Substitutions in a nanobody designed against the phage tail tube protein GTA-gp10

The target is GTA-gp10 from Alphaproteobacteria: MSAQPTHPVAQAARGEAVLHIDGRPLILCLTMGALARLETAFGVDSLPALEARLRNLSSRDVLVVISALLHGTALSPADLASCRIHPDEAIAAITKAFDGAGV

The starting binder is a nanobody (VHH): QVQLVESGGGLVQAGGSLRLSCAASGSSVFFLARGWYRQAPGKQRELVAVITLFGTTKYADSVEGRSTISSDNAKNTVYLQLSSLKPEDTAVYYCNARTFDRRSPSGLEDYWGQGTQVTVSS

The predicted pose of the binder on its target:
């Protein structure tokens, strides 16, 4: 029986989602820390204001949201801008992270 | 803290329709999801419908095709439209909100309304 390499396994019930960045599977997770990073990045000072801002995301905001949600890895939006990220996968992973935290 | 106020319950004939409303009030919270659960006598509380921050909806199989959950974010209110009502839809319907709340030890908090009775007569 040969050993297989282990990969991060997202737990959907915990609000985790996988996103491949430069072909590597990384975990997105909506935590209190992620919310604080989002508040800072979007220049809002309350959770209701953050909620309203998140309902109105631009394509540039996607990298900001990914950066804030990354778990165990610190990549800035500038770092992510030079990475290979599939747009449809990114949108799905962000949605999954928020949906999983909400249910 | 969040307060959830339900309205729209009552007695309705089978085949009829009903619109439930849940207005949320309070400060310092972030709504991840809002929805409706129901509990019939002697049964466990079950999901009816949920709508998330980005507008994803989920429905229980028993009401799919005859229910619609929607939100009015300006009024901070969530709606459940039920149609083609059946006697087995009789239950207490509870509004639920799942939030991030900085005052909670885990950061996650569920808030529940007091419930509104829906009775479907045959």

Numbering runs sequentially along each chain, without an antibody scheme. Nothing here is measured: every structure and outcome is a prediction.

The site is mostly helical. The binder's Phe30, in CDR1, lies against target Leu35, Leu47, Leu50, Glu51, Leu54 and Phe98. CDR2 meets target Arg55, Phe98 and Asp99, while CDR3 reaches target Met32 and Glu39. All substitutions are made in the binder, each on the running best, which at first is the starting design.

1. With asparagine in place of Thr56 and valine in place of Thr99, would the binder lose grip on the target? No, its predicted grip tightens. In CDR2, Asn56 hydrogen-bonds to target Asp99 just as threonine does, and position 99 in CDR3 has no lasting target contact before or after. The contacts do not explain the gain, and neither substitution can claim it alone. Both carry forward.

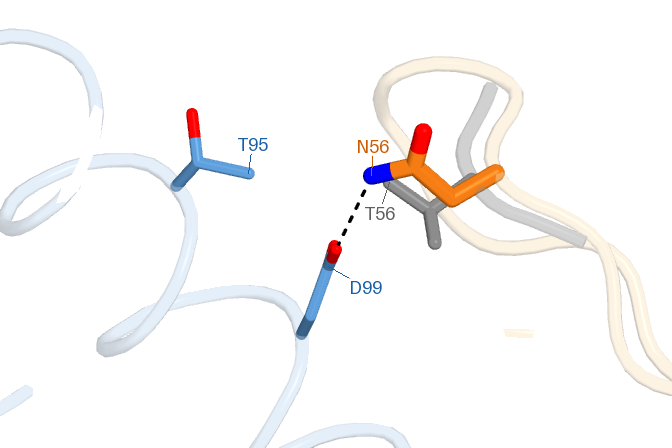
Asparagine (orange) in place of Thr56 (gray), with target Thr95 and Asp99 in blue. Throughout, dashed lines are the polar contacts of just the one model drawn; a bond that most other predictions lack is treated as absent in the text.

2. Can the mutant with threonine in place of Leu32 out-bind the running best? No, it is predicted to fall far short. This CDR1 leucine rests on target Ala101 and Gly102, whereas threonine only grazes Phe98 and Asp99. Binder Phe31 and Leu53 also lose their backbone hydrogen bonds to target Glu51 and Arg55. New contacts with target Pro48 and Thr95 apparently cannot compensate.

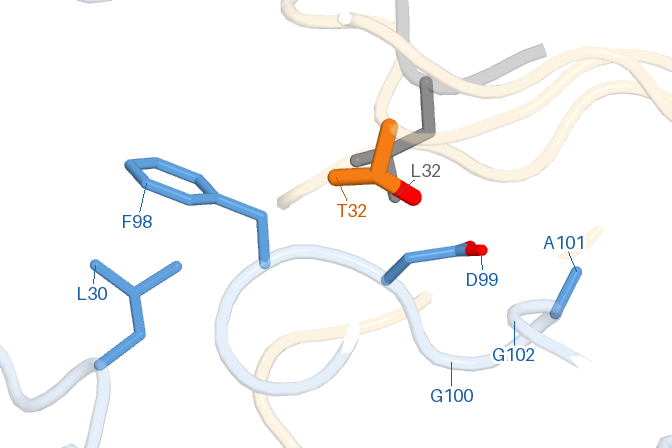
Threonine in place of Leu32, with target Phe98, Asp99, Ala101 and Gly102.

3. Would methionine in place of Thr52 and glutamate in place of Leu53 disrupt binding? Yes, predicted binding is badly disrupted. In the running best, Thr52 hydrogen-bonds to target Asp99, and Leu53 lies against target Leu54, Arg55 and Phe98. The mutant cannot be placed reliably, so its contacts are unknown. A carboxylate may suit that largely nonpolar patch poorly, but either CDR2 substitution could be responsible.

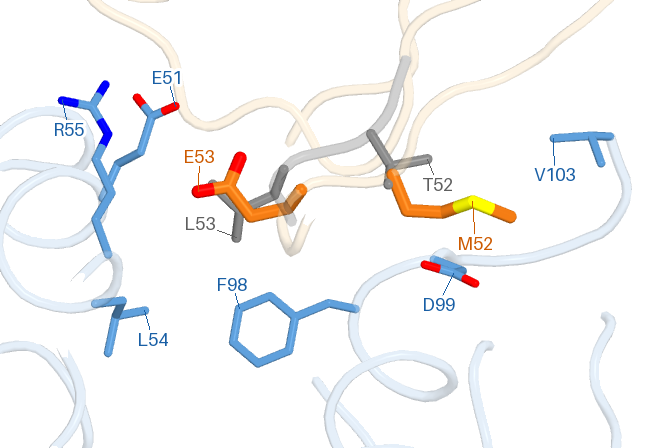
Methionine in place of Thr52 and glutamate in place of Leu53, with target Glu51, Arg55, Phe98 and Asp99.

4. If serine stood in place of Thr52, would the binder lose grip? Yes, its modelled grip loosens. Threonine both hydrogen-bonds to target Asp99 and packs against it, while serine hardly reaches it. Since the hydroxyl remains, the missing methyl group probably supplies packing or helps orient the side chain.

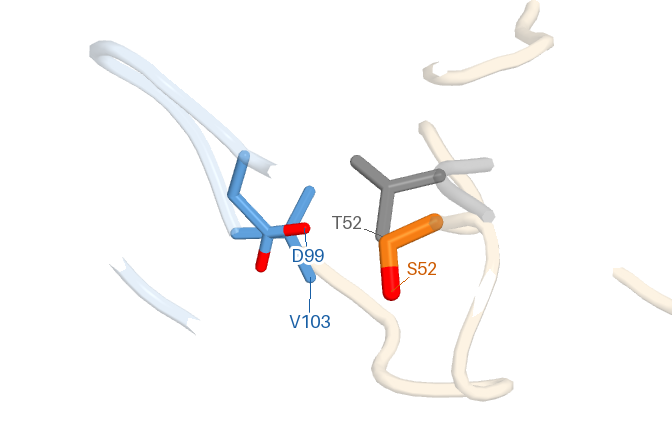
Serine in place of Thr52, with target Asp99 and Val103.

5. Can the mutant with leucine in place of Thr52 and serine in place of Arg103 out-bind the running best? Yes, it is predicted to. Leu52 gives up the hydrogen bond but packs against both Asp99 and Gly102 of the target, although binder Leu32 loses touch with Gly102. Position 103 in CDR3 makes no steady contact either way. Broader packing by leucine is a plausible cause, though the pair is not separated. Both carry forward.

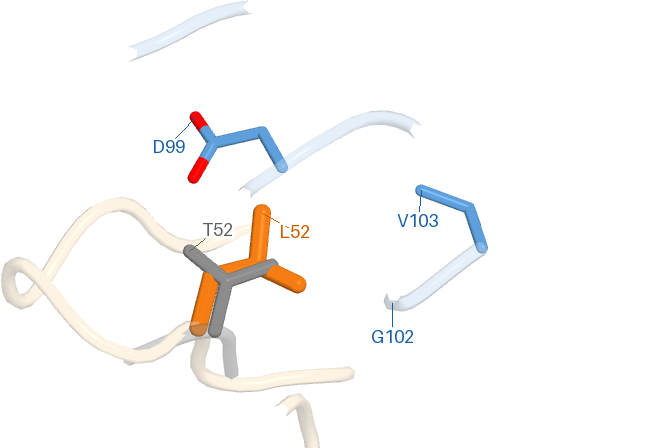
Leucine in place of Thr52, with target Asp99, Gly102 and Val103.

6. Would methionine in place of Asn56 disrupt binding? Yes, computed binding weakens. The hydrogen bond to target Asp99 gives way to a glancing contact. Nearby, binder Leu53 loses target Leu54, and binder Phe54 loses target Ile94. A long side chain with no hydrogen-bond donor seems to suit this spot poorly and may unsettle its CDR2 neighbours.

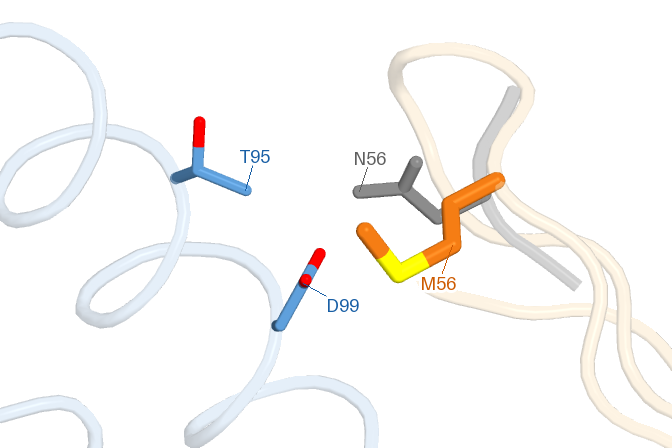
Methionine in place of Asn56, with target Thr95 and Asp99.

7. With leucine in place of Phe30, would the binder lose grip? No, its grip is expected to tighten. Leucine keeps target Leu47, Leu50 and Glu51 while giving up Leu35, Leu54 and Phe98, and binder Phe54 now reaches target Leu54. The smaller side chain may let CDR2 settle closer, so a residue can touch less and still serve the whole interface better. Leu30 carries forward.

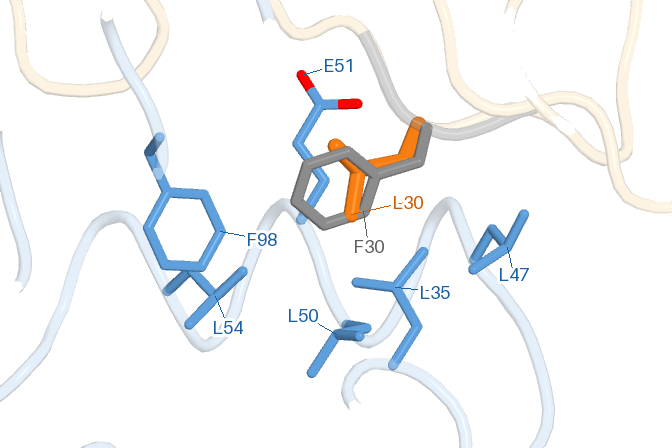
Leucine in place of Phe30, with target Leu35, Leu47, Leu50, Glu51, Leu54 and Phe98.

8. Can the mutant with tyrosine in place of Leu53 and phenylalanine in place of Arg102 out-bind the running best? No, its predicted binding is far weaker. Tyr53 touches target Glu51 and Phe98 but loses Leu54 and Arg55, including the backbone hydrogen bond. In CDR3, Phe102 keeps target Met32 and Leu47 and adds Leu35, but forfeits the salt bridge to Glu39. Binder Phe31 also lets go of target Glu51. The lost polar links may matter more than the added packing.

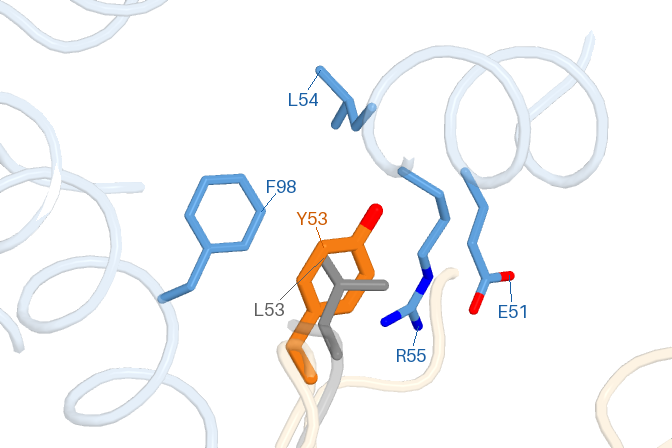
Tyrosine in place of Leu53, with target Glu51, Leu54, Arg55 and Phe98.

9. Would tyrosine in place of Leu32 disrupt binding? Yes, severely, according to the prediction. Leucine sits against target Ala101, while the mutant finds no dependable binding position. With such a small target side chain opposite, the binder probably lies close to the helix backbone, leaving little room for a ring.

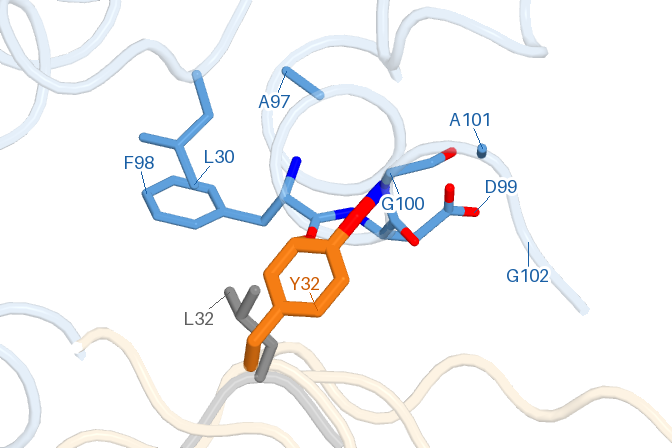
Tyrosine in place of Leu32, with target Phe98, Ala101 and Gly102.

10. With phenylalanine in place of Leu53 and glycine in place of Asn56, would the binder lose grip? No, its predicted grip stays about the same. Phe53 keeps leucine's contacts, including the backbone hydrogen bond to target Arg55, and adds Glu51. Gly56 loses the bond to target Asp99, while binder Phe31 gains a backbone bond to Arg55. Gains and losses may cancel, or both substitutions may be nearly neutral. Neither is kept.

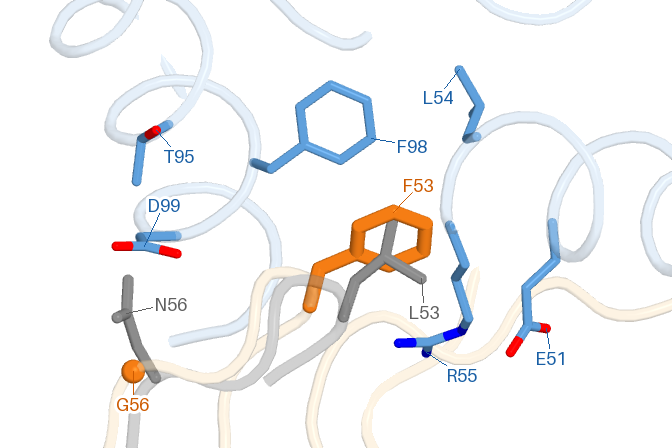
Phenylalanine in place of Leu53 and glycine in place of Asn56, with target Glu51, Arg55, Phe98 and Asp99.

11. Can the mutant with isoleucine in place of Leu52 out-bind the running best? No, it falls far short in the prediction. Isoleucine keeps target Asp99 but misses Gly102. Binder Leu32 and Ala33 lose target Ala101 and Gly102, and target Arg55 hydrogen-bonds to framework Asn73 instead of Leu53. Branching near the backbone cannot be the whole explanation, since threonine shares it. Leucine's particular shape and reach probably help seat both loops.

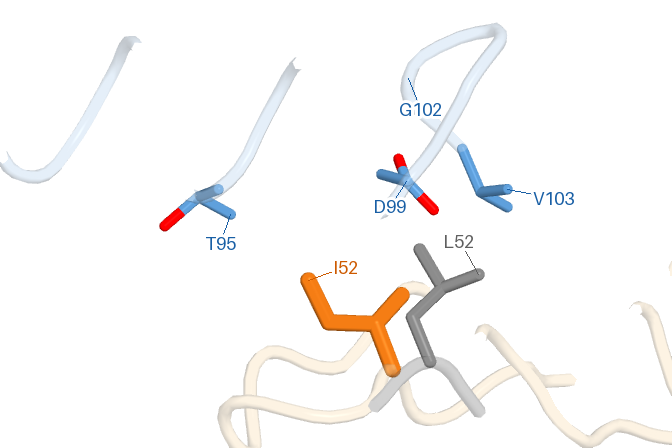
Isoleucine in place of Leu52, with target Asp99, Gly102 and Val103.

12. Would serine in place of Phe31 and isoleucine in place of Phe54 disrupt binding? Yes, modelled binding suffers greatly. In the running best, Phe31 packs against target Glu51 and makes a backbone hydrogen bond to it, while Phe54 spans target Leu54, Leu57, Ile94, Thr95 and Phe98. No trustworthy arrangement emerges for the mutant. Removing two rings likely costs much packing, though the share of each is unknown.

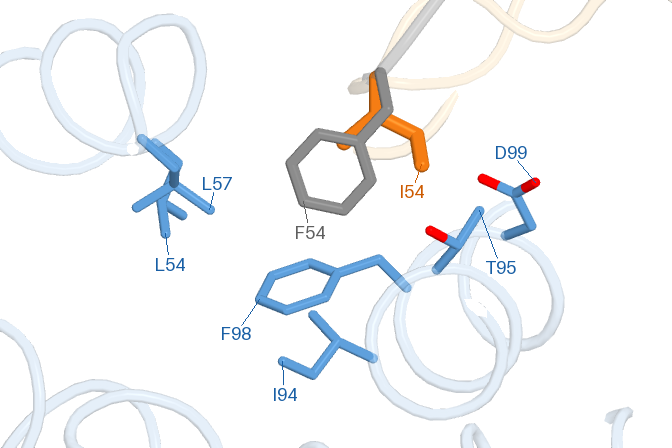
Isoleucine in place of Phe54, laid onto the earlier design's pose, with target Leu54, Leu57, Ile94 and Phe98.

13. With lysine in place of both Leu32 and Asn56, would the binder lose grip? Yes, its predicted grip loosens sharply. The original residues meet target Ala101 and Asp99, but the mutant's placement is too uncertain to show what replaces those contacts. Lys56 could in principle pair with Asp99, whereas Lys32 would bring a charge into a close nonpolar contact. That may be the greater cost, but this mutant cannot settle it.

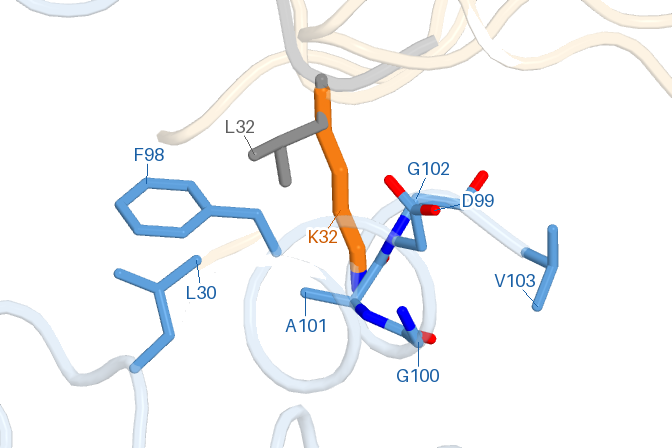
Lysine in place of Leu32, laid onto the earlier design's pose, with target Asp99, Ala101 and Gly102.

14. Can the mutant with phenylalanine in place of Leu32 and valine in place of Leu108 out-bind the running best? No, it is computed to bind far worse. Leu32 rests on target Ala101, which Leu108 in CDR3 only brushes, and the mutant has no convincing fit. The resemblance to the tyrosine mutant suggests crowding at position 32, although valine may contribute.

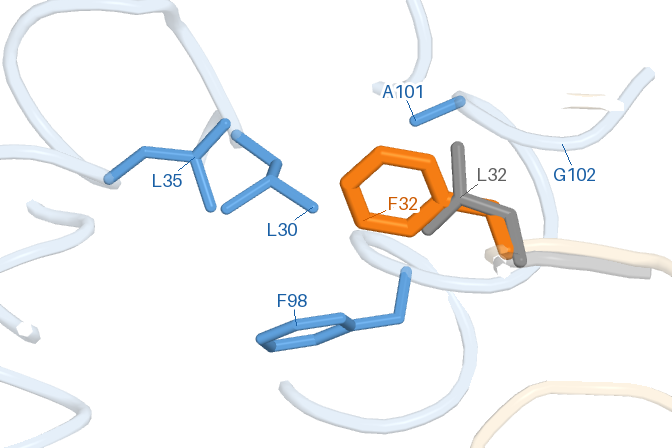
Phenylalanine in place of Leu32, with target Leu30, Phe98 and Ala101.

15. Would tyrosine in place of Lys58 and methionine in place of Arg102 disrupt binding? Yes, binding is predicted to weaken. Position 58 in CDR2 trades a faint contact with target Val103 for packing against target Met1. Met102 keeps target Met32 and Leu47 but cannot form the salt bridge to Glu39. Binder Leu32 gains target Leu30, while binder Leu52 loses target Gly102. The missing charge pair is a reasonable but unproven cause.

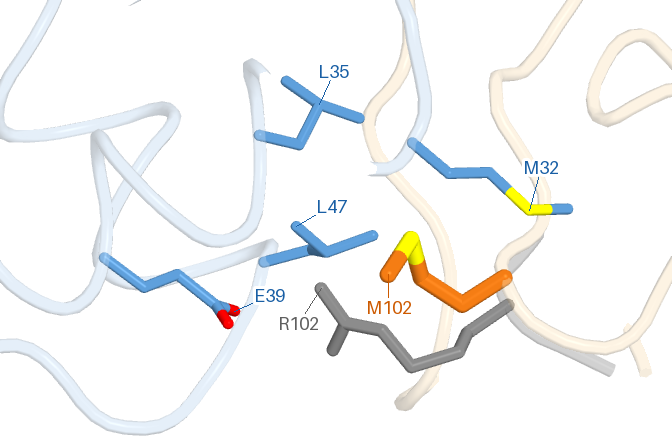
Methionine in place of Arg102, with target Met32, Glu39 and Leu47.

16. With arginine in place of Leu53 and tyrosine in place of Arg102, would the binder lose grip? Yes, its modelled grip is much looser. Arg53 forms a salt bridge with target Glu51 and keeps Phe98, but leaves Leu54 and Arg55. Tyr102 replaces the salt bridge to target Glu39 with a hydrogen bond. Binder Leu30 and Phe31 both lose Glu51, which suggests that the new charge pair comes at the expense of CDR1.

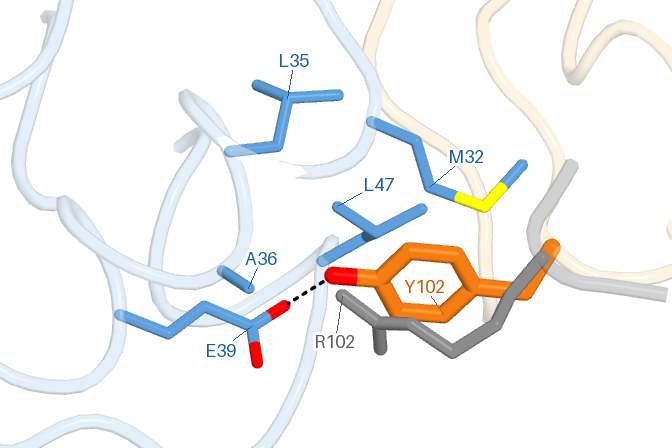
Tyrosine in place of Arg102, with target Met32, Glu39 and Leu47.

17. Can the mutant with proline in place of Leu30 and arginine in place of Leu53 out-bind the running best? No, it is expected to fall far short. The two leucines cover target residues from Leu47 to Arg55, along with Phe98, and the mutant's contacts cannot be assigned with confidence. Proline may distort CDR1, and arginine may again displace useful contacts, but their effects cannot be separated.

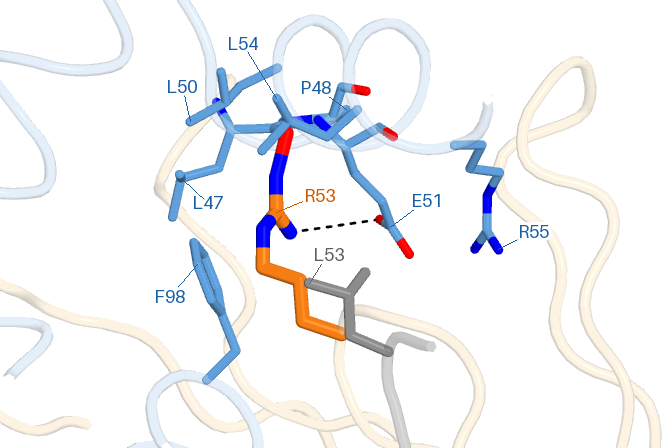
Arginine in place of Leu53, with target Glu51, Leu54, Arg55 and Phe98.

The best design overall is mutant 7, which carries Leu30, Leu52, Asn56, Val99 and Ser103. It is predicted to bind far better than the starting design, with a confidently modelled interface.

Its sequence is: QVQLVESGGGLVQAGGSLRLSCAASGSSVLFLARGWYRQAPGKQRELVAVILLFGNTKYADSVEGRSTISSDNAKNTVYLQLSSLKPEDTAVYYCNARVFDRSSPSGLEDYWGQGTQVTVSS

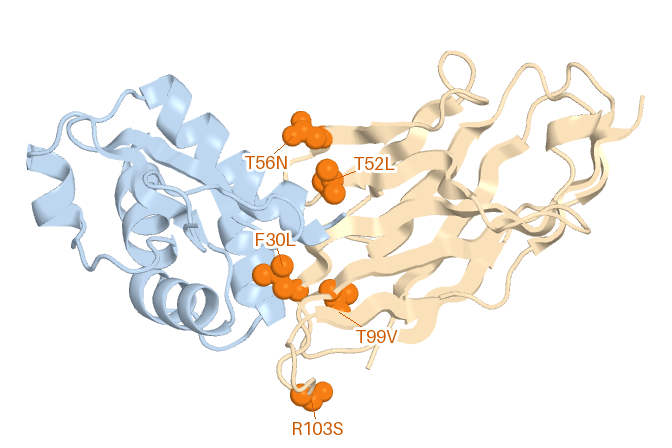
The final complex, with the target pale blue, the binder pale orange and the side chains that differ from the start as orange spheres.

The predictions favor closely fitted nonpolar side chains against this target's helices. On the binder, that means leucine at 30 against target Leu47, Leu50 and Glu51, leucine at 32 against Ala101, and leucine at 52 against Asp99 and Gly102. Binder position 53 suits leucine, or possibly phenylalanine, with its backbone bond to target Arg55 intact. Binder Phe31, Phe54 and Phe100 supply further packing, though none is tested alone. Among polar contacts, the predictions lean toward asparagine at 56 facing target Asp99 and, on evidence from paired substitutions only, arginine at 102 facing target Glu39.

They disfavor threonine or tyrosine at binder position 32, serine or isoleucine at 52, and methionine at 56. With less certainty about the cause, they also disfavor lysine or phenylalanine at 32, charged residues or tyrosine at 53, and new contacts that cost the backbone hydrogen bonds to target Glu51 and Arg55.